# Mutations in a minibinder against RNA polymerase subunit sigma-70

The target is RNA polymerase subunit sigma-70 from Bacteroidota, possibly a single domain of it.

Target sequence: MLSSEDLQLIDGCKSGKRQFQNLLYQRYFRRMFAVCLRYSNNQVEAEDILQEAFVKVFRSISSYTGNGSFEGWIKRIMINTSLTQYQKNKKMGISVDLEIVEPYLSDVDEKADQTGVATSLSADQLNGLIQKLPEGYKHVFSMYALDGFTHQEIADSLGININTSKSQLSKARRYLQKEIEKLTENTR

Starting binder sequence: MDEDDREFLRKQKLYTSILLNALNNFEKNGDGDQRFALRTAITLMSFLIVTEIEEYKKRQAAKQ

Predicted starting complex, target first:
Amino acid sequence: MLSSEDLQLIDGCKSGKRQFQNLLYQRYFRRMFAVCLRYSNNQVEAEDILQEAFVKVFRSISSYTGNGSFEGWIKRIMINTSLTQYQKNKKMGISVDLEIVEPYLSDVDEKADQTGVATSLSADQLNGLIQKLPEGYKHVFSMYALDGFTHQEIADSLGININTSKSQLSKARRYLQKEIEKLTENTR
Amino acid sequence: MDEDDREFLRKQKLYTSILLNALNNFEKNGDGDQRFALRTAITLMSFLIVTEIEEYKKRQAAKQ
Repeated sequence: MLSSEDLQLIDGCKSGKRQFQNLLYQRYFRRMFAVCLRYSNNQVEAEDILQEAFVKVFRSISSYTGNGSFEGWIKRIMINTSLTQYQKNKKMGISVDLEIVEPYLSDVDEKADQTGVATSLSADQLNGLIQKLPEGYKHVFSMYALDGFTHQEIADSLGININTSKSQLSKARRYLQKEIEKLTENTR
Repeated sequence: MDEDDREFLRKQKLYTSILLNALNNFEKNGDGDQRFALRTAITLMSFLIVTEIEEYKKRQAAKQ
């Protein structure tokens, strides 16, 4: 799982060397920004969360033992930092019904599809559907289905009861199934 | 076989096809942003496949 290059970056970051910290940030920032966006109200908030979370990564990297996924380890820090901000926003009465976050890939990497018959759903289209979920459904869905949280953990983190977590997951699943069906019926 | 059975099988075929396409693209080389997007797609489709099976079993049990 870890490449030789990844091991060198991790070791350099454990030594506190700024050049390796910058390389690690550049290597993961886009992927982790996408994670932060899933739990944020807008790009500005996601950028702030990302920077805060990377500070935590660099302060905590000595505790990464090399066991398990390093990307998964970083991701958990990103999610936990994002959820802390979400809980602050909820307590302050800030609405979570914000604009749909733009899909982050189909605009960036179209070079591979010049002449091919791309009738199947792409990963970018599927990620876009997740971003279009109503905010309450999106957080519950992302935590449960994508990030491996239990309904109890979700309830504790979001300040909702377990039955609400289960109901919102069910609604998210039905929404996603409906949208997938619509897209695949048009491409058949 | 009734309409619920046909619809279940149709969904399973569809979701499995999408999953296999994402797995194939992931194997071919998904670095950077594509690798993350493909992992998310694989996880989403696996979740939909499993939960659809669970819902189908509940509906079948309710008929009995």

All structures and effects on binding described here are computational predictions, not measurements.

## Trial 1: G32→P + K57→E

G32→P + K57→E likely favors complex formation, and this design becomes the current lead. Binder P32, early in helix 2, grazes target R31 where glycine made no lasting contact, and its neighbor D33 gains a salt bridge to that arginine. Binder F36 loses its packing against target A34, while position 57 stays off the interface. Proline may steady the start of the helix, although this trial cannot separate the two mutations.

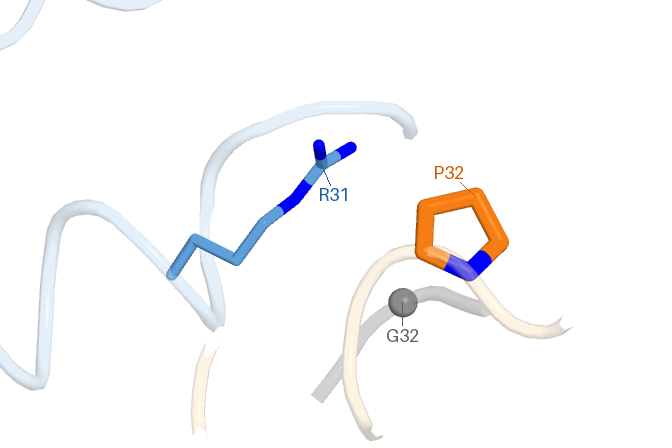
G32→P beside target R31, with the old side chain in gray, the new one in orange and target residues in blue. Throughout, dashed lines are the polar contacts of just the one model drawn; some don't hold up in repeat predictions, and the text doesn't count them.

## Trial 2: D2→T + L20→N

Relative to the current lead, D2→T + L20→N seems to favor complex formation, and both mutations are carried forward. Neither binder position, one in the N-terminal loop and one in helix 1, engages the target before or after. Binder F36 now packs against target M32, but the contacts offer no clear explanation for the gain.

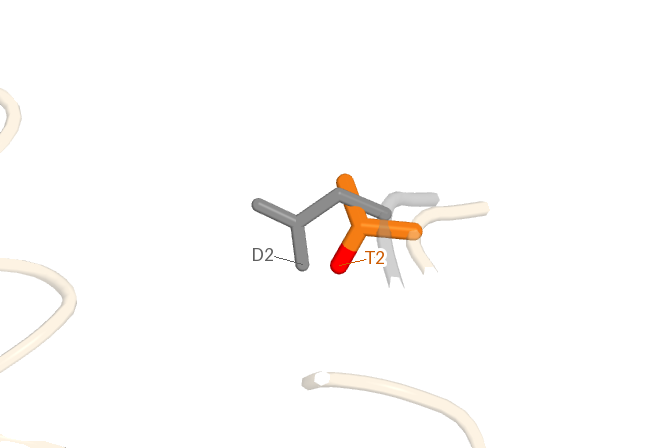
D2→T, with no target residue near enough to be drawn.

## Trial 3: S17→G + R39→G

Following S17→G + R39→G, the target is predicted to be bound worse than by the current lead, which is retained. Binder helix 1 loses the hydrogen bond from S17 to target T119, and helix 2 loses the salt bridge from R39 to target E71. Glycine also tends to destabilize helices, so the cost could lie in either contact or in the fold.

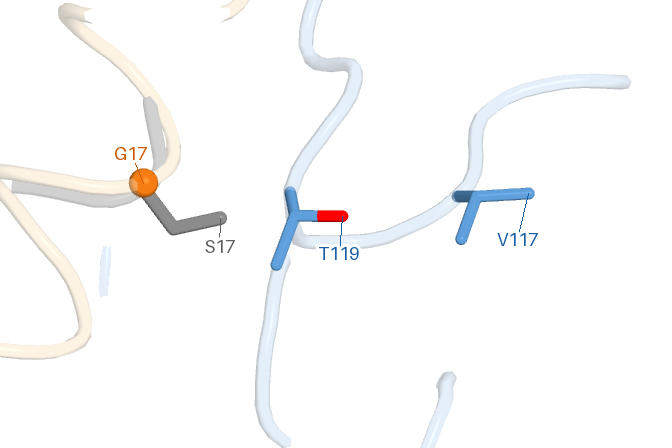
S17→G with target V117 and T119.

## Trial 4: R10→E + D33→E

R10→E + D33→E likely leaves complex formation essentially unaffected and is not adopted. Reversing the charge at binder position 10, in helix 1, removes a salt bridge to target E181. Binder E33 still lies against target R30 and R31 but pairs ionically only with R31. Unless the mutations offset each other, both lost bridges appear dispensable.

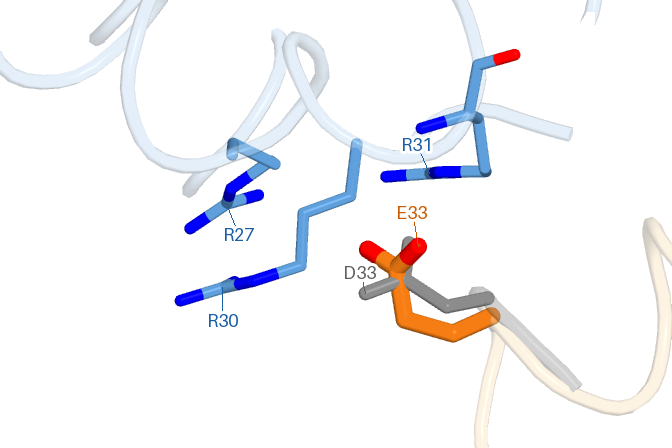
D33→E with target R27, R30 and R31.

## Trial 5: P32→G + F47→W

Compared with the current lead, P32→G + F47→W seems to disfavor complex formation strongly, and it is discarded. Binder F47, in helix 2, packs among target F141, Y144, A145, L169 and R173; tryptophan keeps all of these but Y144. With glycine back at position 32, binder D33 loses its bridge to target R31, and binder F36 leaves target M32 and E71. Either end of this contact surface could be responsible.

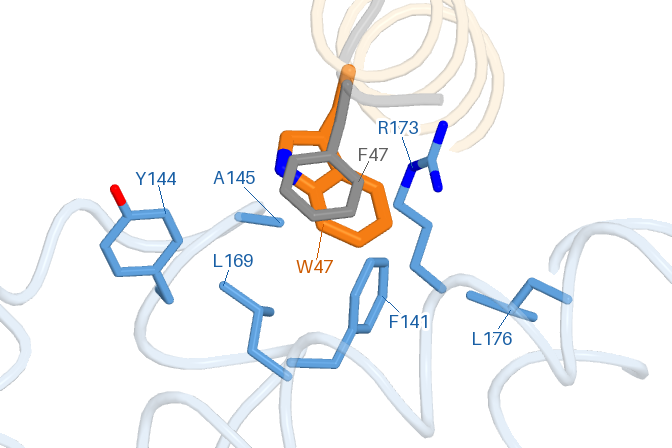
F47→W among target F141, Y144, A145, L169, R173 and L176.

## Trial 6: P32→D + F36→D

After P32→D + F36→D, the target is expected to be bound far worse, so the current lead stands. Binder F36, in helix 2, lies against target R31, M32, V35 and E71, whereas aspartate only brushes target N127. Binder D32 finds no partner, and D33 loses its bridges to target R30 and R31. A small charged group is probably a poor substitute for the ring, but the proline is removed at the same time.

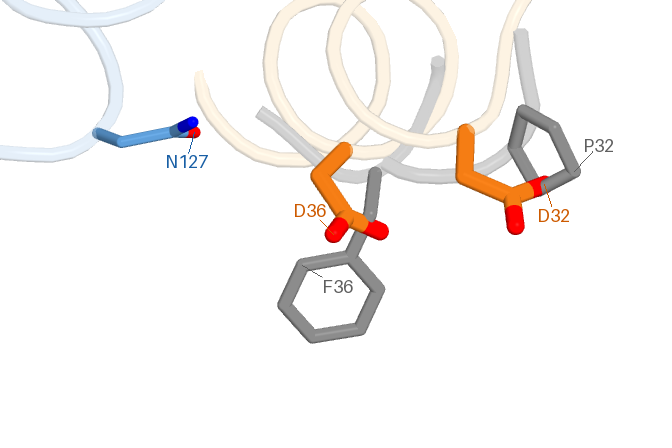
F36→D + P32→D near target N127, with the old binder laid onto the new pose.

## Trial 7: F47→W

F47→W alone likely makes little difference to complex formation and is not kept. As before, binder W47 gives up target Y144 but holds F141, A145, L169 and R173, suggesting that this largely hydrophobic site accepts either aromatic ring. The large loss in trial 5 therefore points to P32→G, alone or in combination with the tryptophan.

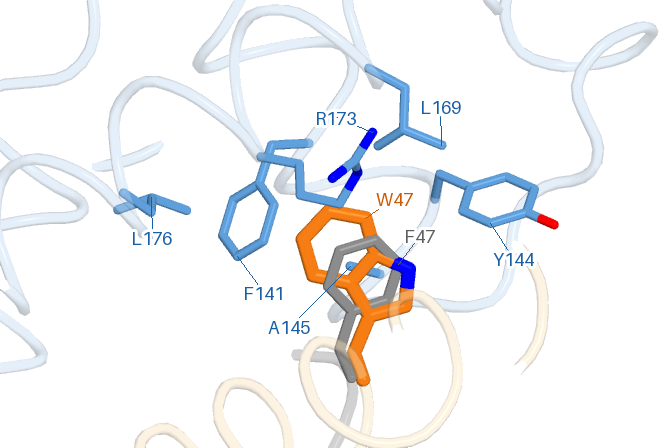
F47→W with target F141, Y144, A145, L169, R173 and L176.

## Trial 8: I18→V

Relative to the current lead, I18→V seems to disfavor complex formation sharply, and isoleucine stays. Binder V18, in helix 1, still packs against target L121 and even adds L126. Elsewhere, binder E7 approaches the like-charged target E181, and binder F36 loses target M32. These shifts hardly account for so large an effect; the smaller valine may fill the space less well.

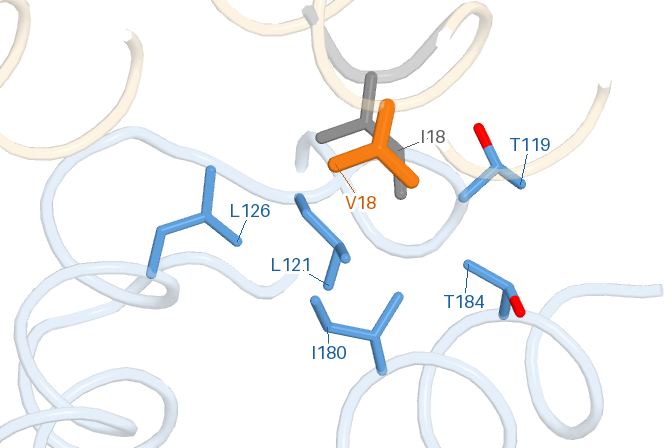
I18→V with target T119, L121, L126, I180 and T184.

## Trial 9: A22→L

Following A22→L, the target is predicted to be bound better, and this design becomes the current lead. Alanine at this helix 1 position makes no persistent contact, whereas leucine reaches target A123 and L126. The gain plausibly comes from burying more of a hydrophobic patch already used by binder L38, A41, L44 and M45. The contact between binder F36 and target M32 disappears here too, so it seems inessential.

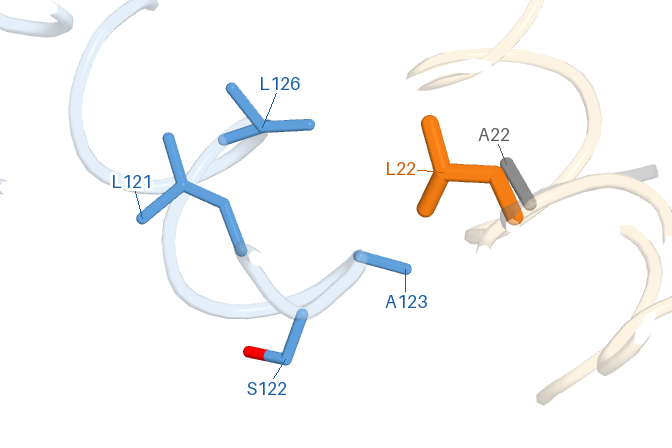
A22→L with target L121, S122, A123 and L126.

## Trial 10: R39→I + E52→K

R39→I + E52→K likely disfavors complex formation and is set aside. Binder I39 cannot replace the salt bridge to target E71. Binder E52, late in helix 2, forms a salt bridge with target R173 and a hydrogen bond with Q177; lysine merely rests against Q177 and brings a positive charge toward the arginine. Binder Y15 also switches from target Q177 to E181. The charge reversal is a plausible cause, though it is not isolated.

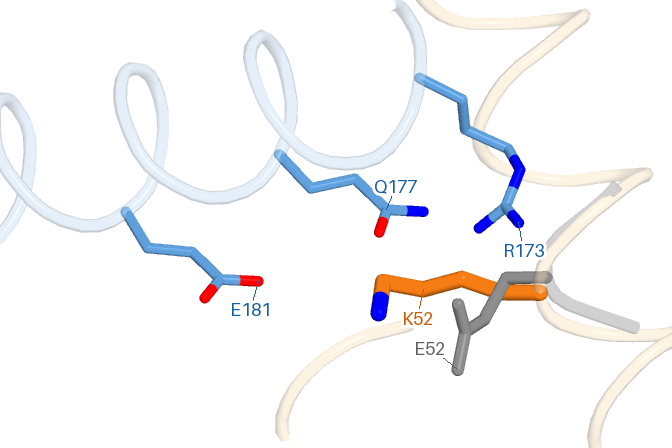
E52→K with target R173, Q177 and E181.

## Trial 11: N20→L

Against the current lead, N20→L seems to leave complex formation unaffected, and asparagine remains. Neither side chain at binder position 20 makes a steady contact with the target. This reversal hints that the gain in trial 2 owes more to D2→T, although the binder has since acquired L22.

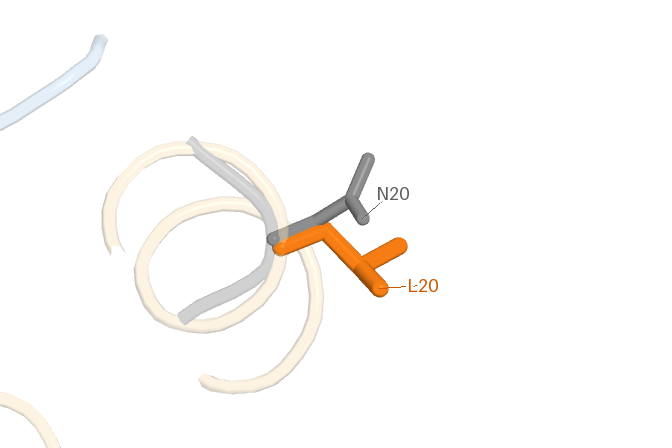
N20→L, with no target residue within drawing range.

## Trial 12: R39→A

With R39→A, the target is expected to be bound about as well as by the current lead, which is unchanged. The binder loses its salt bridge to target E71 at no evident cost. The losses in trials 3 and 10 thus probably arise from the accompanying mutations, or from glycine and isoleucine suiting a helix less well than alanine.

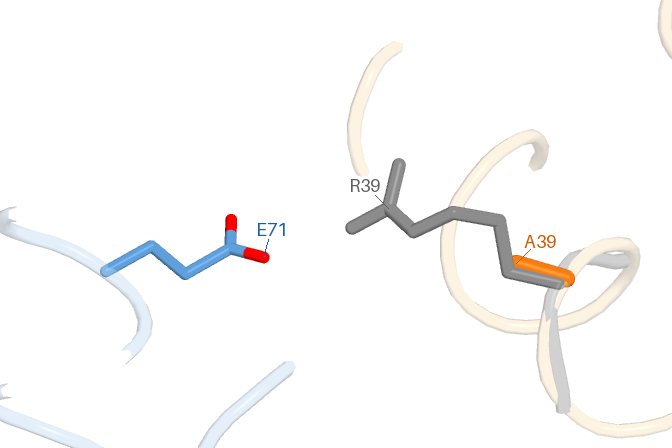
R39→A with target E71.

## Trial 13: Y15→D + F47→A

Y15→D + F47→A likely disfavors complex formation severely and is not carried forward. The complex can no longer be modelled with confidence, so the new contacts are unknown. In the current lead, binder Y15 in helix 1 hydrogen-bonds to target Q177, and binder F47 fills the site around target F141 and L169. Alanine would presumably leave that site largely empty, but either mutation may contribute.

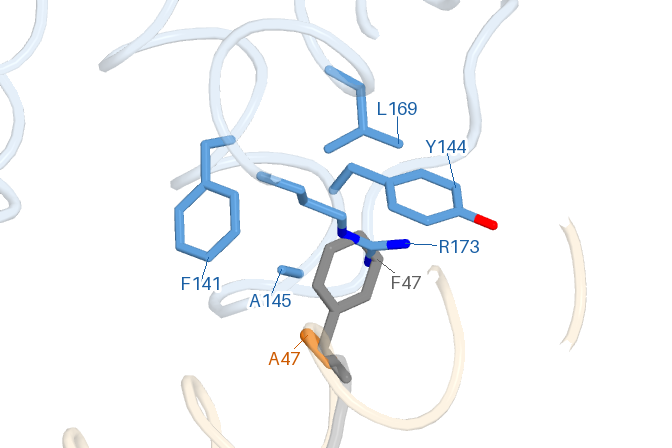
F47→A with target F141, Y144, A145, L169 and R173.

## Trial 14: E52→W

Relative to the current lead, E52→W seems to disfavor complex formation, so glutamate is kept. Binder W52 only skims target Q177 and forms no bridge to R173, and binder Y15 also loses its bond to Q177. Binder E55 takes over the pairing with R173, apparently without making up the loss. Together with trial 10, this suggests that the site prefers an acidic hydrogen-bond acceptor to a cation or a bulky ring.

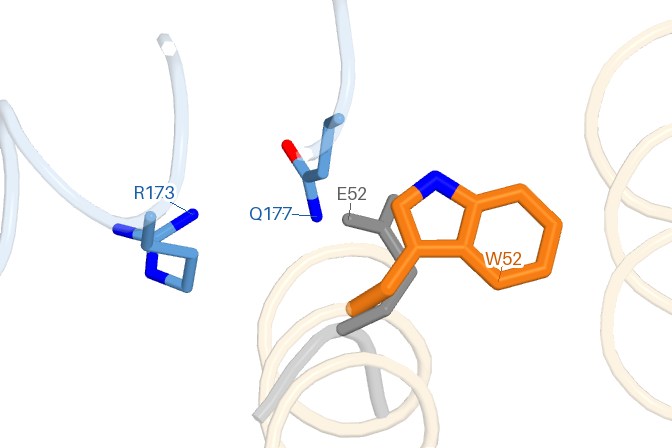
E52→W with target R173 and Q177.

## Trial 15: P32→M

Following P32→M, the target is predicted to be bound worse, and proline is retained. Binder M32 packs more fully against target R31 than proline does, so direct contact does not explain the result. Proline's value more probably lies in constraining the backbone near the start of helix 2, which also fits the outcomes with glycine and aspartate.

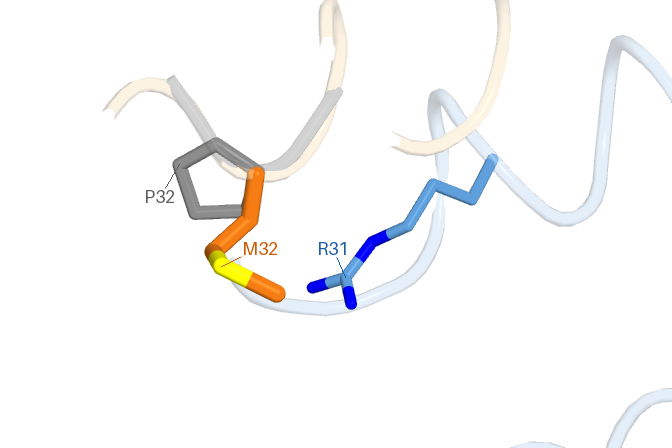
P32→M with target R31.

## Trial 16: Y15→Q + L48→W

Y15→Q + L48→W likely disfavors complex formation to a large degree, and the current lead stands. Binder Q15 fails to keep the hydrogen bond to target Q177. In helix 2, binder L48 lightly touches target R173, Q177 and I180, while tryptophan packs against Q177 and I180. Binder L22 meanwhile loses target A123, and binder L44 loses target I130. The large ring may disturb neighboring packing, but its effect cannot be separated from losing the tyrosine.

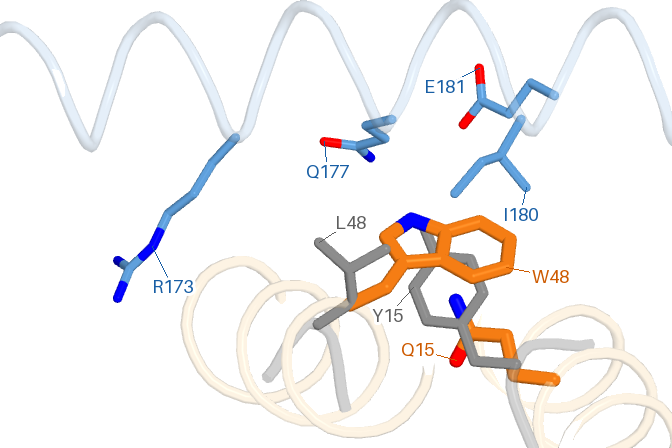
L48→W + Y15→Q with target R173, Q177, I180 and E181.

## Trial 17: L22→A + P32→D

Compared with the current lead, L22→A + P32→D seems to disfavor complex formation strongly and is dropped. Binder A22 no longer reaches target A123 or L126, and binder L38 also leaves A123. Binder D32 gains a salt bridge to target R27, while binder R35 pairs with target E71 but nears the like-charged R31. The new ion pairs apparently cannot replace the leucine and proline, each supported by an earlier single mutation.

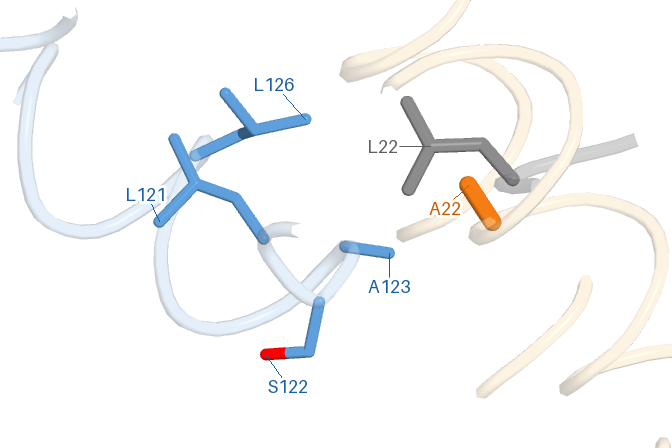
L22→A with target L121, S122, A123 and L126.

## Trial 18: I18→P + D33→A

After I18→P + D33→A, the target is expected to be bound far worse than by the current lead, and neither mutation is kept. Binder P18 still contacts target L121, but a proline within helix 1 interrupts backbone hydrogen bonding and may bend it. Binder A33 stays against target R30 but cannot form the bridges to R30 and R31. Either change could account for the loss.

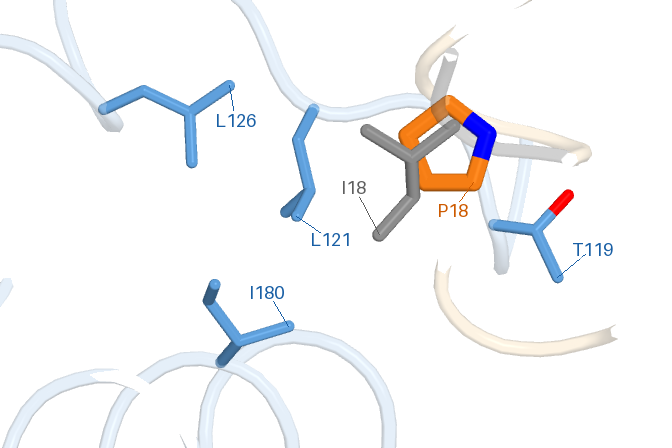
I18→P with target T119, L121, L126 and I180.

## The final design and the preferences of the target

The best design is that of trial 9, carrying D2→T + L20→N + A22→L + G32→P + K57→E. Its interface is confidently modelled, and it is predicted to bind far better than the starting design.

Final binder sequence: MTEDDREFLRKQKLYTSILNNLLNNFEKNGDPDQRFALRTAITLMSFLIVTEIEEYEKRQAAKQ

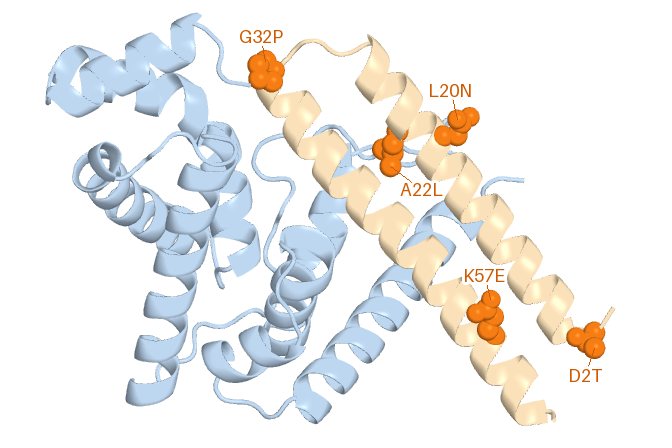
The final complex, with the target in pale blue, the binder in pale orange and side chains that differ from the start as orange spheres.

The predictions favor a hydrophobic center on the binder. Helix 1 supplies isoleucine at 18 against target L121 and leucine at 22 against target A123 and L126. Helix 2 adds L38, A41, L44 and M45, never varied here, across target A123, L126, I130, F141 and I180. Binder position 47 accepts phenylalanine or tryptophan near target F141 and L169, and phenylalanine at 36 appears to suit target R31 and V35.

Around this center, the predictions favor proline at binder position 32 and glutamate at 52, facing target R173 and Q177. Less certainly, they support an acidic residue at 33 beside target R30 and R31, and tyrosine at 15 toward target Q177. Binder positions 20 and 39 tolerate leucine and alanine, respectively.

The clearest changes to avoid are shortening binder I18 or L22, replacing P32 and putting tryptophan at 52. On the evidence of paired mutations only, the predictions also disfavor proline at 18, glycine at 17 or 39, aspartate at 36, alanine at 47, tryptophan at 48 and lysine at 52.